Mutating a minibinder against a PqqD family protein

The target is a PqqD family protein of the HPr-rel-A system, from Alphaproteobacteria.

Target sequence: MSAGPNNDDWVWVANPDHYILHEIGDSTFAFSRVSGTTHMLNLVSRAMLDYLAEHPKTLTQIIAGFAAYLEVPPEECPSGVVRRLFGELDEVGLVERVEP

Starting binder: MSKKEIEKKIQILVSLMRFLVKELEESQDEEDLKAIYRLDDFLYKNFELSDEIEKELKKIMKKAKKIVKKWKNQ

Predicted structure:
Amino acid sequence: MSAGPNNDDWVWVANPDHYILHEIGDSTFAFSRVSGTTHMLNLVSRAMLDYLAEHPKTLTQIIAGFAAYLEVPPEECPSGVVRRLFGELDEVGLVERVEP
Amino acid sequence: MSKKEIEKKIQILVSLMRFLVKELEESQDEEDLKAIYRLDDFLYKNFELSDEIEKELKKIMKKAKKIVKKWKNQ
Repeated sequence: MSAGPNNDDWVWVANPDHYILHEIGDSTFAFSRVSGTTHMLNLVSRAMLDYLAEHPKTLTQIIAGFAAYLEVPPEECPSGVVRRLFGELDEVGLVERVEP
Repeated sequence: MSKKEIEKKIQILVSLMRFLVKELEESQDEEDLKAIYRLDDFLYKNFELSDEIEKELKKIMKKAKKIVKKWKNQ
């Protein structure tokens, strides 16, 4: 692992092989094979998960691109909210760092 | 774009608004409040909204206004 700037250099991904999803209504229940726990995702958290499953991205890329992924102007999706959505997925083991 | 795809987009944006209202409660951040209003405006301008969605948006906006009022009153 490089000791360089952590947040800008780290690449994140959501790996579908490492979780199991079950949709009930507007909610998605996600079992993480990594953490061994089940978490409920609302629609926007599920959208972030799907966005990260498309290809690996740095946090800077996630922040810069998530509004466009949702097809809204950037001002409707402030960077702090994007960081919080990402951080919640990280806390529950649904996203993982990829080797540089 | 199919009607199902459009409805899913609307519901994702409504979910983003709910998330912003949750953040607003803790942050007292004017930028979160502005984003909520901009998303409300964006939805009305870009989509034909069902009565159910319009009801939900009114509920979200009412909650946001109540949170702001609590800041000013304690």

Every structure and outcome here is a computational prediction, and none comes from an experiment.

1. F19W, in the binder's first helix, leaves the modelled interface about level with the starting design, which remains the template (the best design so far). Phe19 packs against the target's Val81, Arg84, Leu85 and Glu88. Tryptophan keeps these partners and adds a hydrogen bond to Glu88, so the site seems to accept a larger ring without rewarding it.

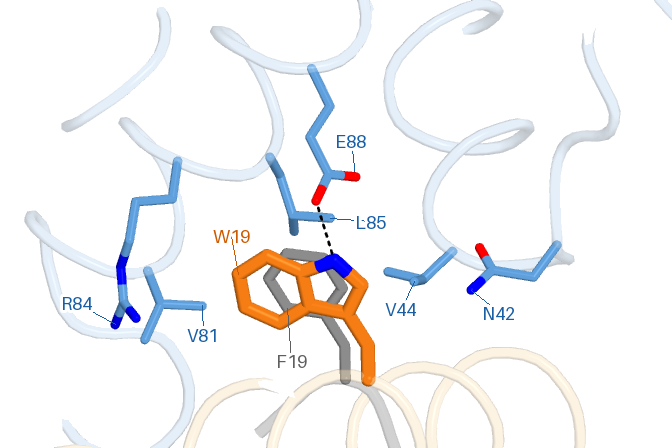
F19W, with the old side chain in gray, the new one in orange, and target residues including Val81, Arg84, Leu85 and Glu88 in blue. Throughout, dashed lines are the polar contacts of just the one model drawn; some don't hold up in repeat predictions, and the text doesn't count them.

2. With Q11R, also in the first helix, the modelled interface improves. Gln11 only grazes the target's Asp26 and Leu43, whereas the longer, positively charged arginine forms a salt bridge with Asp26, the likely source of the gain. A close approach of like charges, binder Glu23 and target Glu88, also disappears. This mutant becomes the template.

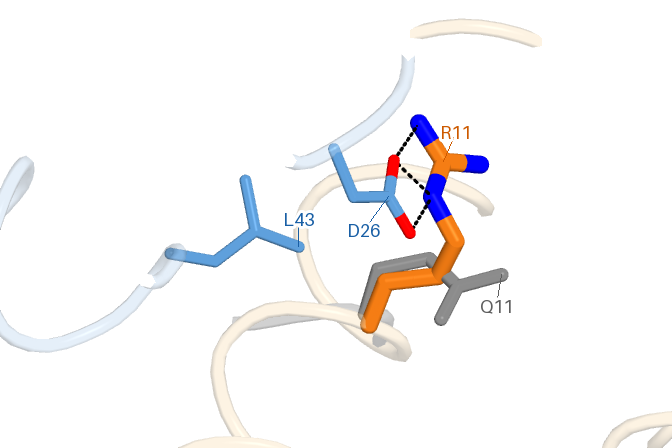
Q11R beside target Asp26 and Leu43.

3. L13I makes no real difference to the modelled interface. Leucine and isoleucine both pack on target Val72 from the first helix, and this hydrophobic contact appears indifferent to where the side chain branches. The template keeps Leu13.

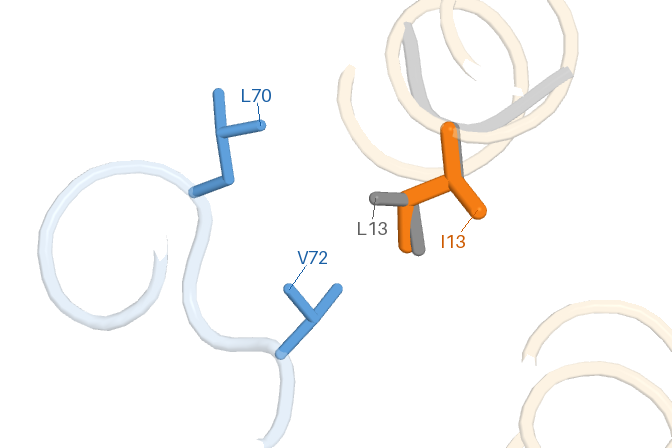
L13I with target Leu70 and Val72.

4. L20W and L39R together make the modelled interface deteriorate sharply, and both are dropped. In the first helix, Leu20 rests on target Pro78 and Val81; tryptophan retains these and hydrogen bonds to the Glu76 backbone. In the second helix, Arg39 adds a salt bridge to the packing that leucine already has with Glu76. However, binder Lys9 loses target Glu71 and binder Leu13 loses target Val72. The larger side chains may shift the binder, though neither can be blamed individually.

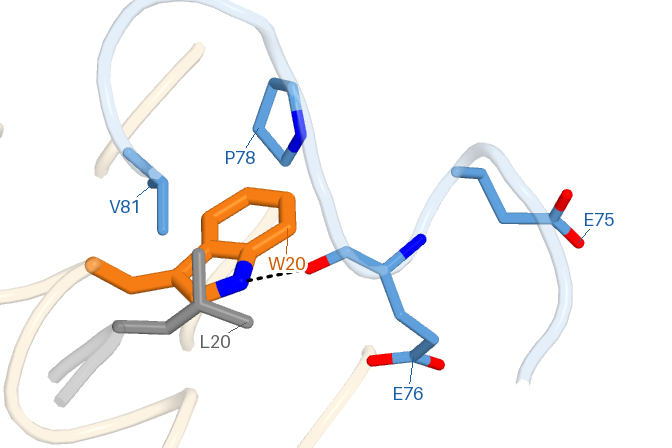
L20W among target Glu75, Glu76, Pro78 and Val81.

5. The next mutant pairs L20K with A35W, and the modelled interface deteriorates badly. Lys20 gives up leucine's packing on target Pro78 and Val81 for a salt bridge and a backbone hydrogen bond with Glu76. Ala35, in the second helix, fits against target Glu76 and Pro78, while tryptophan touches only Pro78. Lost hydrophobic packing, excess bulk or both could be responsible. Neither mutation is kept.

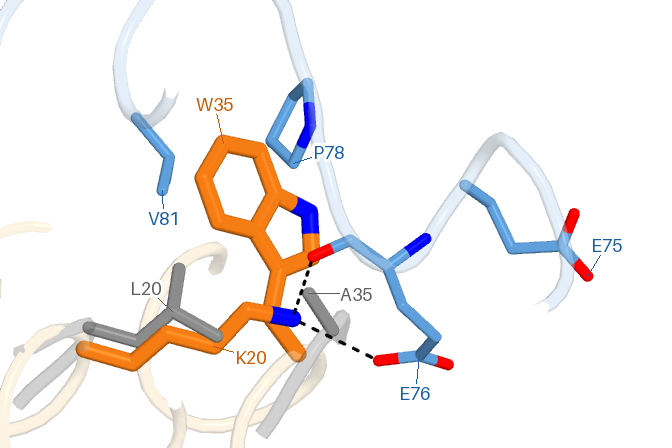
A35W and L20K near target Glu76, Pro78 and Val81.

6. The modelled interface deteriorates with F19L plus F42Y, so the template stands. Leu19 holds on to target Val81, Arg84 and Leu85 but falls short of Glu88, which also loses its salt bridge with binder Lys22. In the second helix, Phe42 packs on target Val72 and Pro73; tyrosine hydrogen bonds to the target's Glu71 backbone but leaves Pro73. That new bond evidently does not offset the pair's costs.

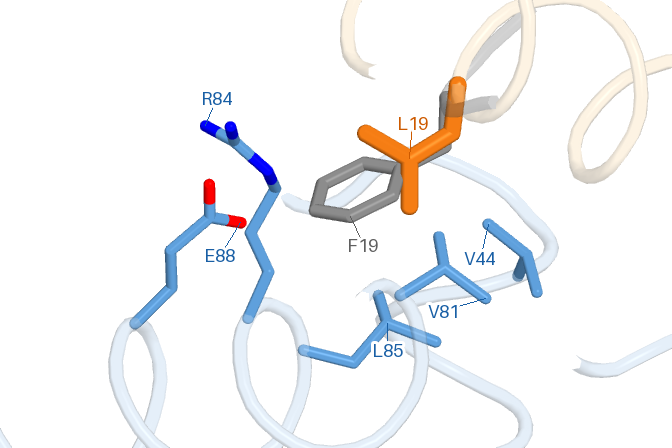
F19L facing target Val81, Arg84, Leu85 and Glu88.

7. Combining F19L with L20Q leaves the modelled interface essentially unchanged, and neither is adopted. Leu19 again packs on target Val81, Arg84 and Leu85. Gln20 keeps Val81 and trades Pro78 for a hydrogen bond to the Glu76 backbone. Leucine at 19 can therefore be tolerated, which casts suspicion on F42Y in the previous mutant, although Gln20 could be compensating here.

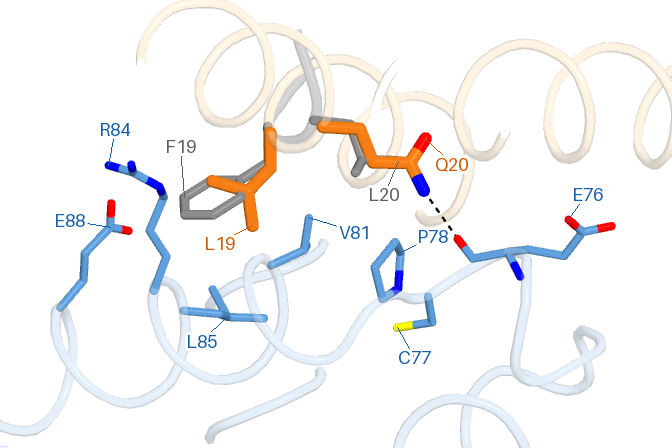
F19L and L20Q with target Glu76, Pro78, Val81, Arg84 and Leu85.

8. A35M on its own causes the modelled interface to deteriorate steeply. Methionine adds target Glu75 to alanine's partners, Glu76 and Pro78, but binder Arg38 stops packing on Glu75 and binder Lys22 loses its salt bridge with target Glu88. Presumably the second helix lies so close to this target loop that a longer side chain disturbs the fit. Ala35 stays.

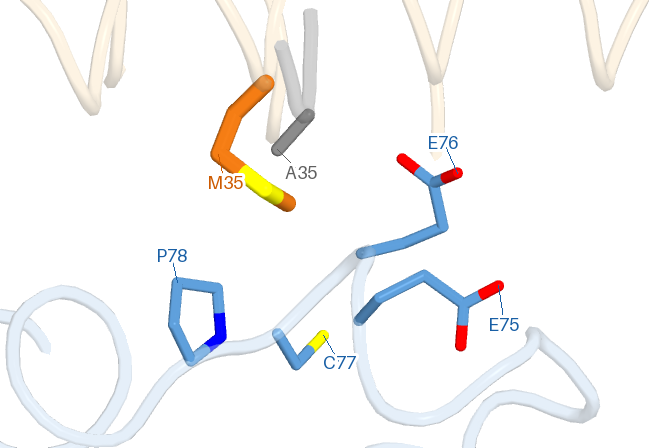
A35M against target Glu75, Glu76 and Pro78.

9. F42R improves the modelled interface. The binder gives up the ring's contacts with target Val72 and Pro73, and the arginine instead packs along Glu76 and forms a salt bridge with it. This target loop is acidic, so a long, positive side chain plausibly suits it better than an aromatic one. Arg42 joins Arg11 in the template.

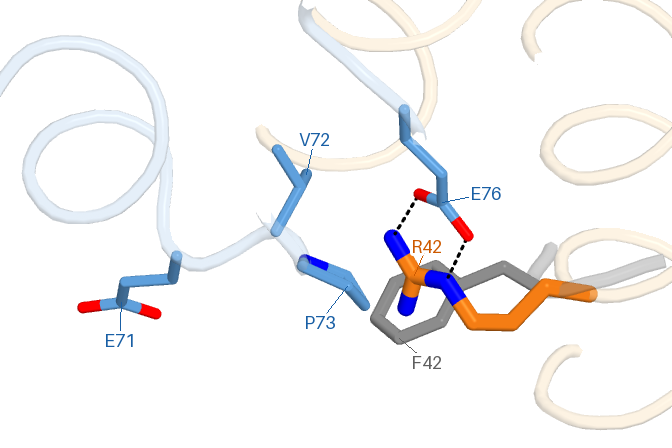
F42R with target Val72, Pro73 and Glu76.

10. Under F19Y the modelled interface holds steady. In the current template, Phe19 touches target Asn42, Val44, Val81, Arg84, Leu85 and Glu88. Tyrosine adds hydrogen bonds to target Asn42, Ser45 and Glu88 but loses Val81. As with tryptophan, the extra bonding brings no net gain, perhaps because it only repays the cost of taking polar groups out of water. The mutation is not retained.

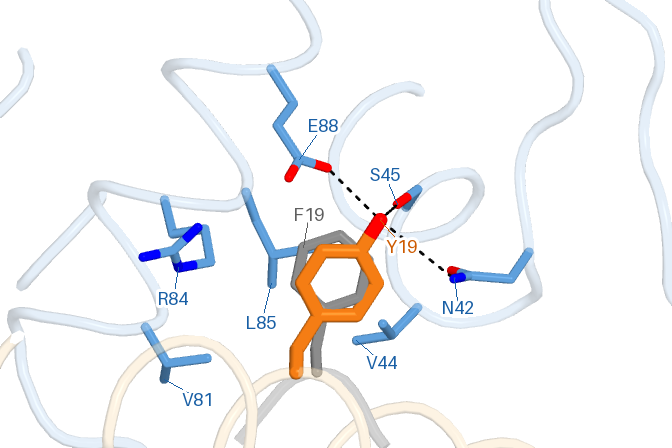
F19Y surrounded by target Asn42, Ser45, Val81 and Glu88.

11. When F19V is made alongside D40N, the modelled interface improves. Valine keeps only target Val81, Arg84 and Leu85 from phenylalanine's wider footprint, and binder Lys22 loses its contacts with Arg84 and Glu88. Position 40, in the second helix, has no stable target contact as either residue, so the contacts do not explain the gain. A compact side chain may seat better, or removing a negative charge may help near an acidic surface. Both mutations enter the template, with the credit unresolved.

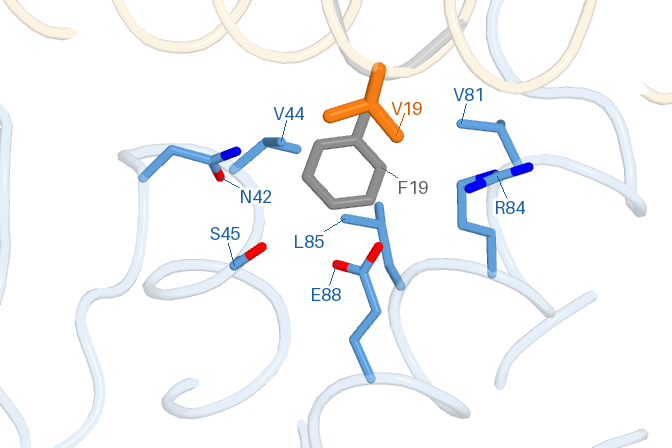
F19V opposite target Val81, Arg84 and Leu85.

12. L13M has little effect on the modelled interface. Leucine packs on target Val72, while the more flexible methionine merely brushes Val72 and Glu76. Taken with the isoleucine result, this suggests that the exact fit at 13 matters little. Leu13 remains.

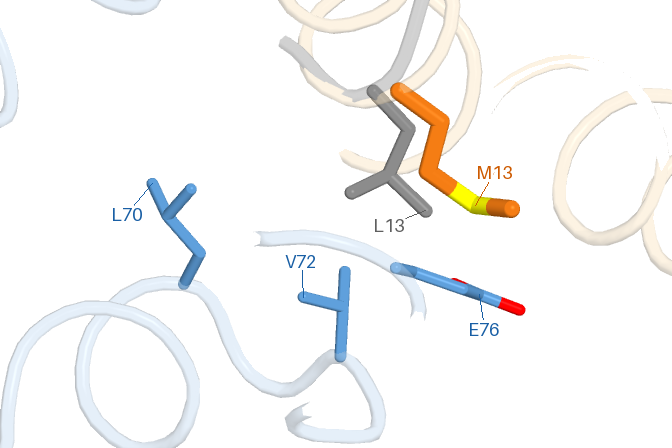
L13M near target Leu70, Val72 and Glu76.

13. A35E makes the modelled interface deteriorate severely, and it is discarded. The mutant cannot be placed reliably on the target, so its contacts are unknown. Alanine sits against target Glu76 and Pro78, and glutamate would probably bring both crowding and charge repulsion to that spot.

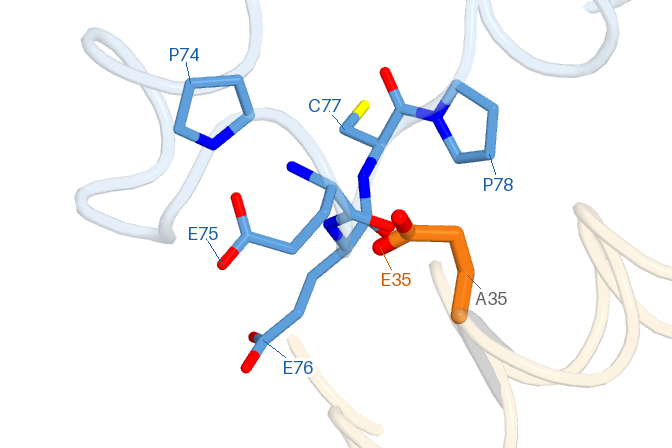
A35E, laid onto the template's pose, beside target Glu75, Glu76 and Pro78.

14. For A35V with R42Y, the modelled interface deteriorates heavily and the template is unchanged. Val35 touches target Glu76 and Pro78 just as alanine does. Tyr42 abandons arginine's salt bridge with Glu76, packing on target Val72 and Pro73 and hydrogen bonding to the Glu71 backbone. Binder Leu16 and Val19 also lose target Val81 and Arg84, respectively. Earlier results make both added bulk at 35 and the loss of Arg42 plausible causes.

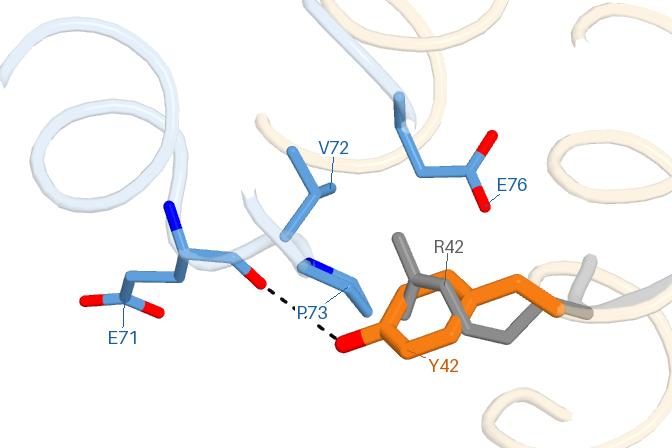
R42Y with target Glu71, Val72, Pro73 and Glu76.

15. D32Y with W71Y gives a modelled interface on a par with the template's, and neither is carried forward. Asp32, in the second helix, hardly reaches target Pro78, whereas tyrosine packs on Pro78 and Val81. Binder Leu16 and Val19 meanwhile lose target Val81 and Arg84, possibly cancelling any benefit. Binder position 71, in the third helix, makes no lasting target contact with either ring.

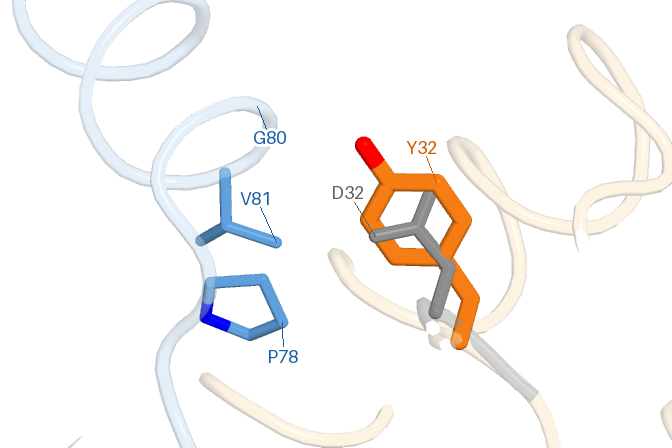
D32Y next to target Pro78, Gly80 and Val81.

16. With L16V in the first helix, the modelled interface deteriorates. Leu16 spans target Val44 and Val81, but the shorter valine reaches only Val44. Binder Ser15 also loses its hydrogen bond to target Asn42, and binder Val19 its packing on target Arg84. Leucine's length seems necessary to fill this hydrophobic gap, so it stays.

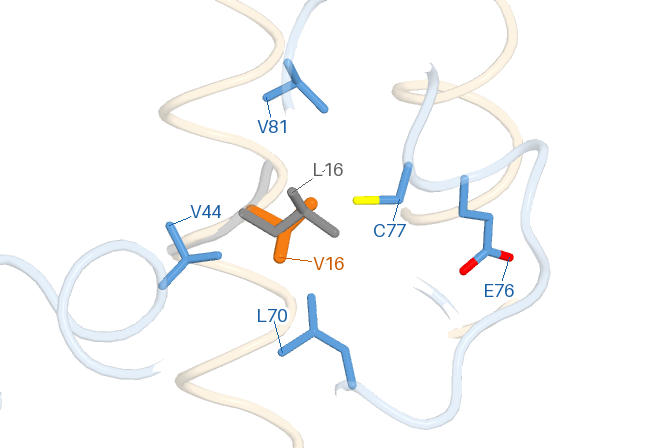
L16V between target Val44 and Val81.

17. D32M neither improves nor weakens the modelled interface appreciably, and the template keeps Asp32. Methionine packs on target Pro78 and Gly80, where aspartate has only a glancing contact with Pro78. As with tyrosine, extra packing at this apparently peripheral position buys nothing.

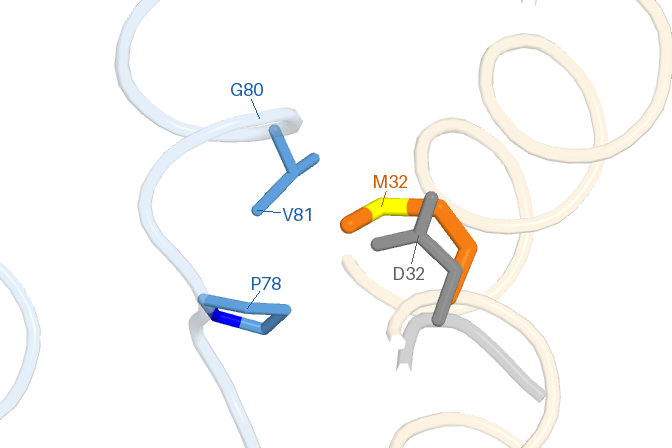
D32M alongside target Pro78, Gly80 and Val81.

The best design overall is mutant 11, carrying Q11R, F19V, D40N and F42R. Its modelled interface is confidently predicted and much improved over the starting binder's.

Final sequence: MSKKEIEKKIRILVSLMRVLVKELEESQDEEDLKAIYRLNDRLYKNFELSDEIEKELKKIMKKAKKIVKKWKNQ

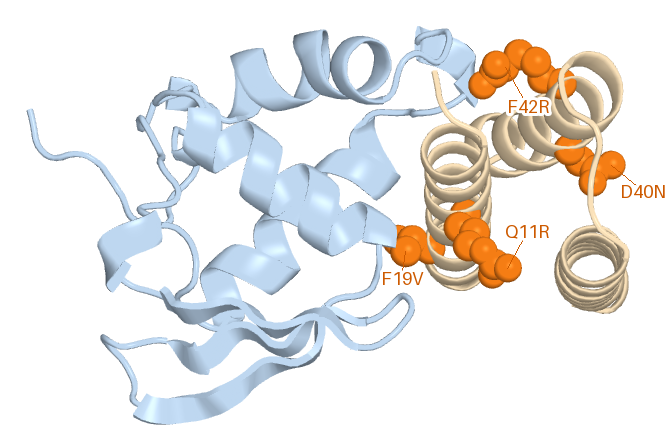
The final complex, with the target in pale blue, the binder in pale orange and the mutated side chains as orange spheres.

For this target, the predictions favor a hydrophobic center on the binder's first helix. Leu16 spans target Val44 and Val81, Val19 meets Val81, Arg84 and Leu85, and Leu20 covers Pro78 and Val81. Position 19 needs no aromatic ring, and positions 13 and 32 tolerate the substitutions tried. Binder Ser15, never varied, hydrogen bonds to target Asn42 and the backbone of Leu43 and Val44.

Around that center, the predictions favor complementary charges, most clearly arginine at binder 11 for target Asp26 and at binder 42 for target Glu76. Further salt bridges, not tested by mutation, join binder Lys9 to target Glu71, binder Arg38 to target Glu75, and binder Glu23 and Glu26 to target Arg84.

Position 35 is best kept as alanine against target Glu76 and Pro78, since every mutant with a larger residue there fares far worse in the models. Also avoid shortening Leu16, and treat tyrosine at 42, tryptophan or lysine at 20, and arginine at 39 with caution, although these appear only in double mutants. An added hydrogen bond or salt bridge does not by itself ensure better predicted binding, especially when existing packing is lost along the way.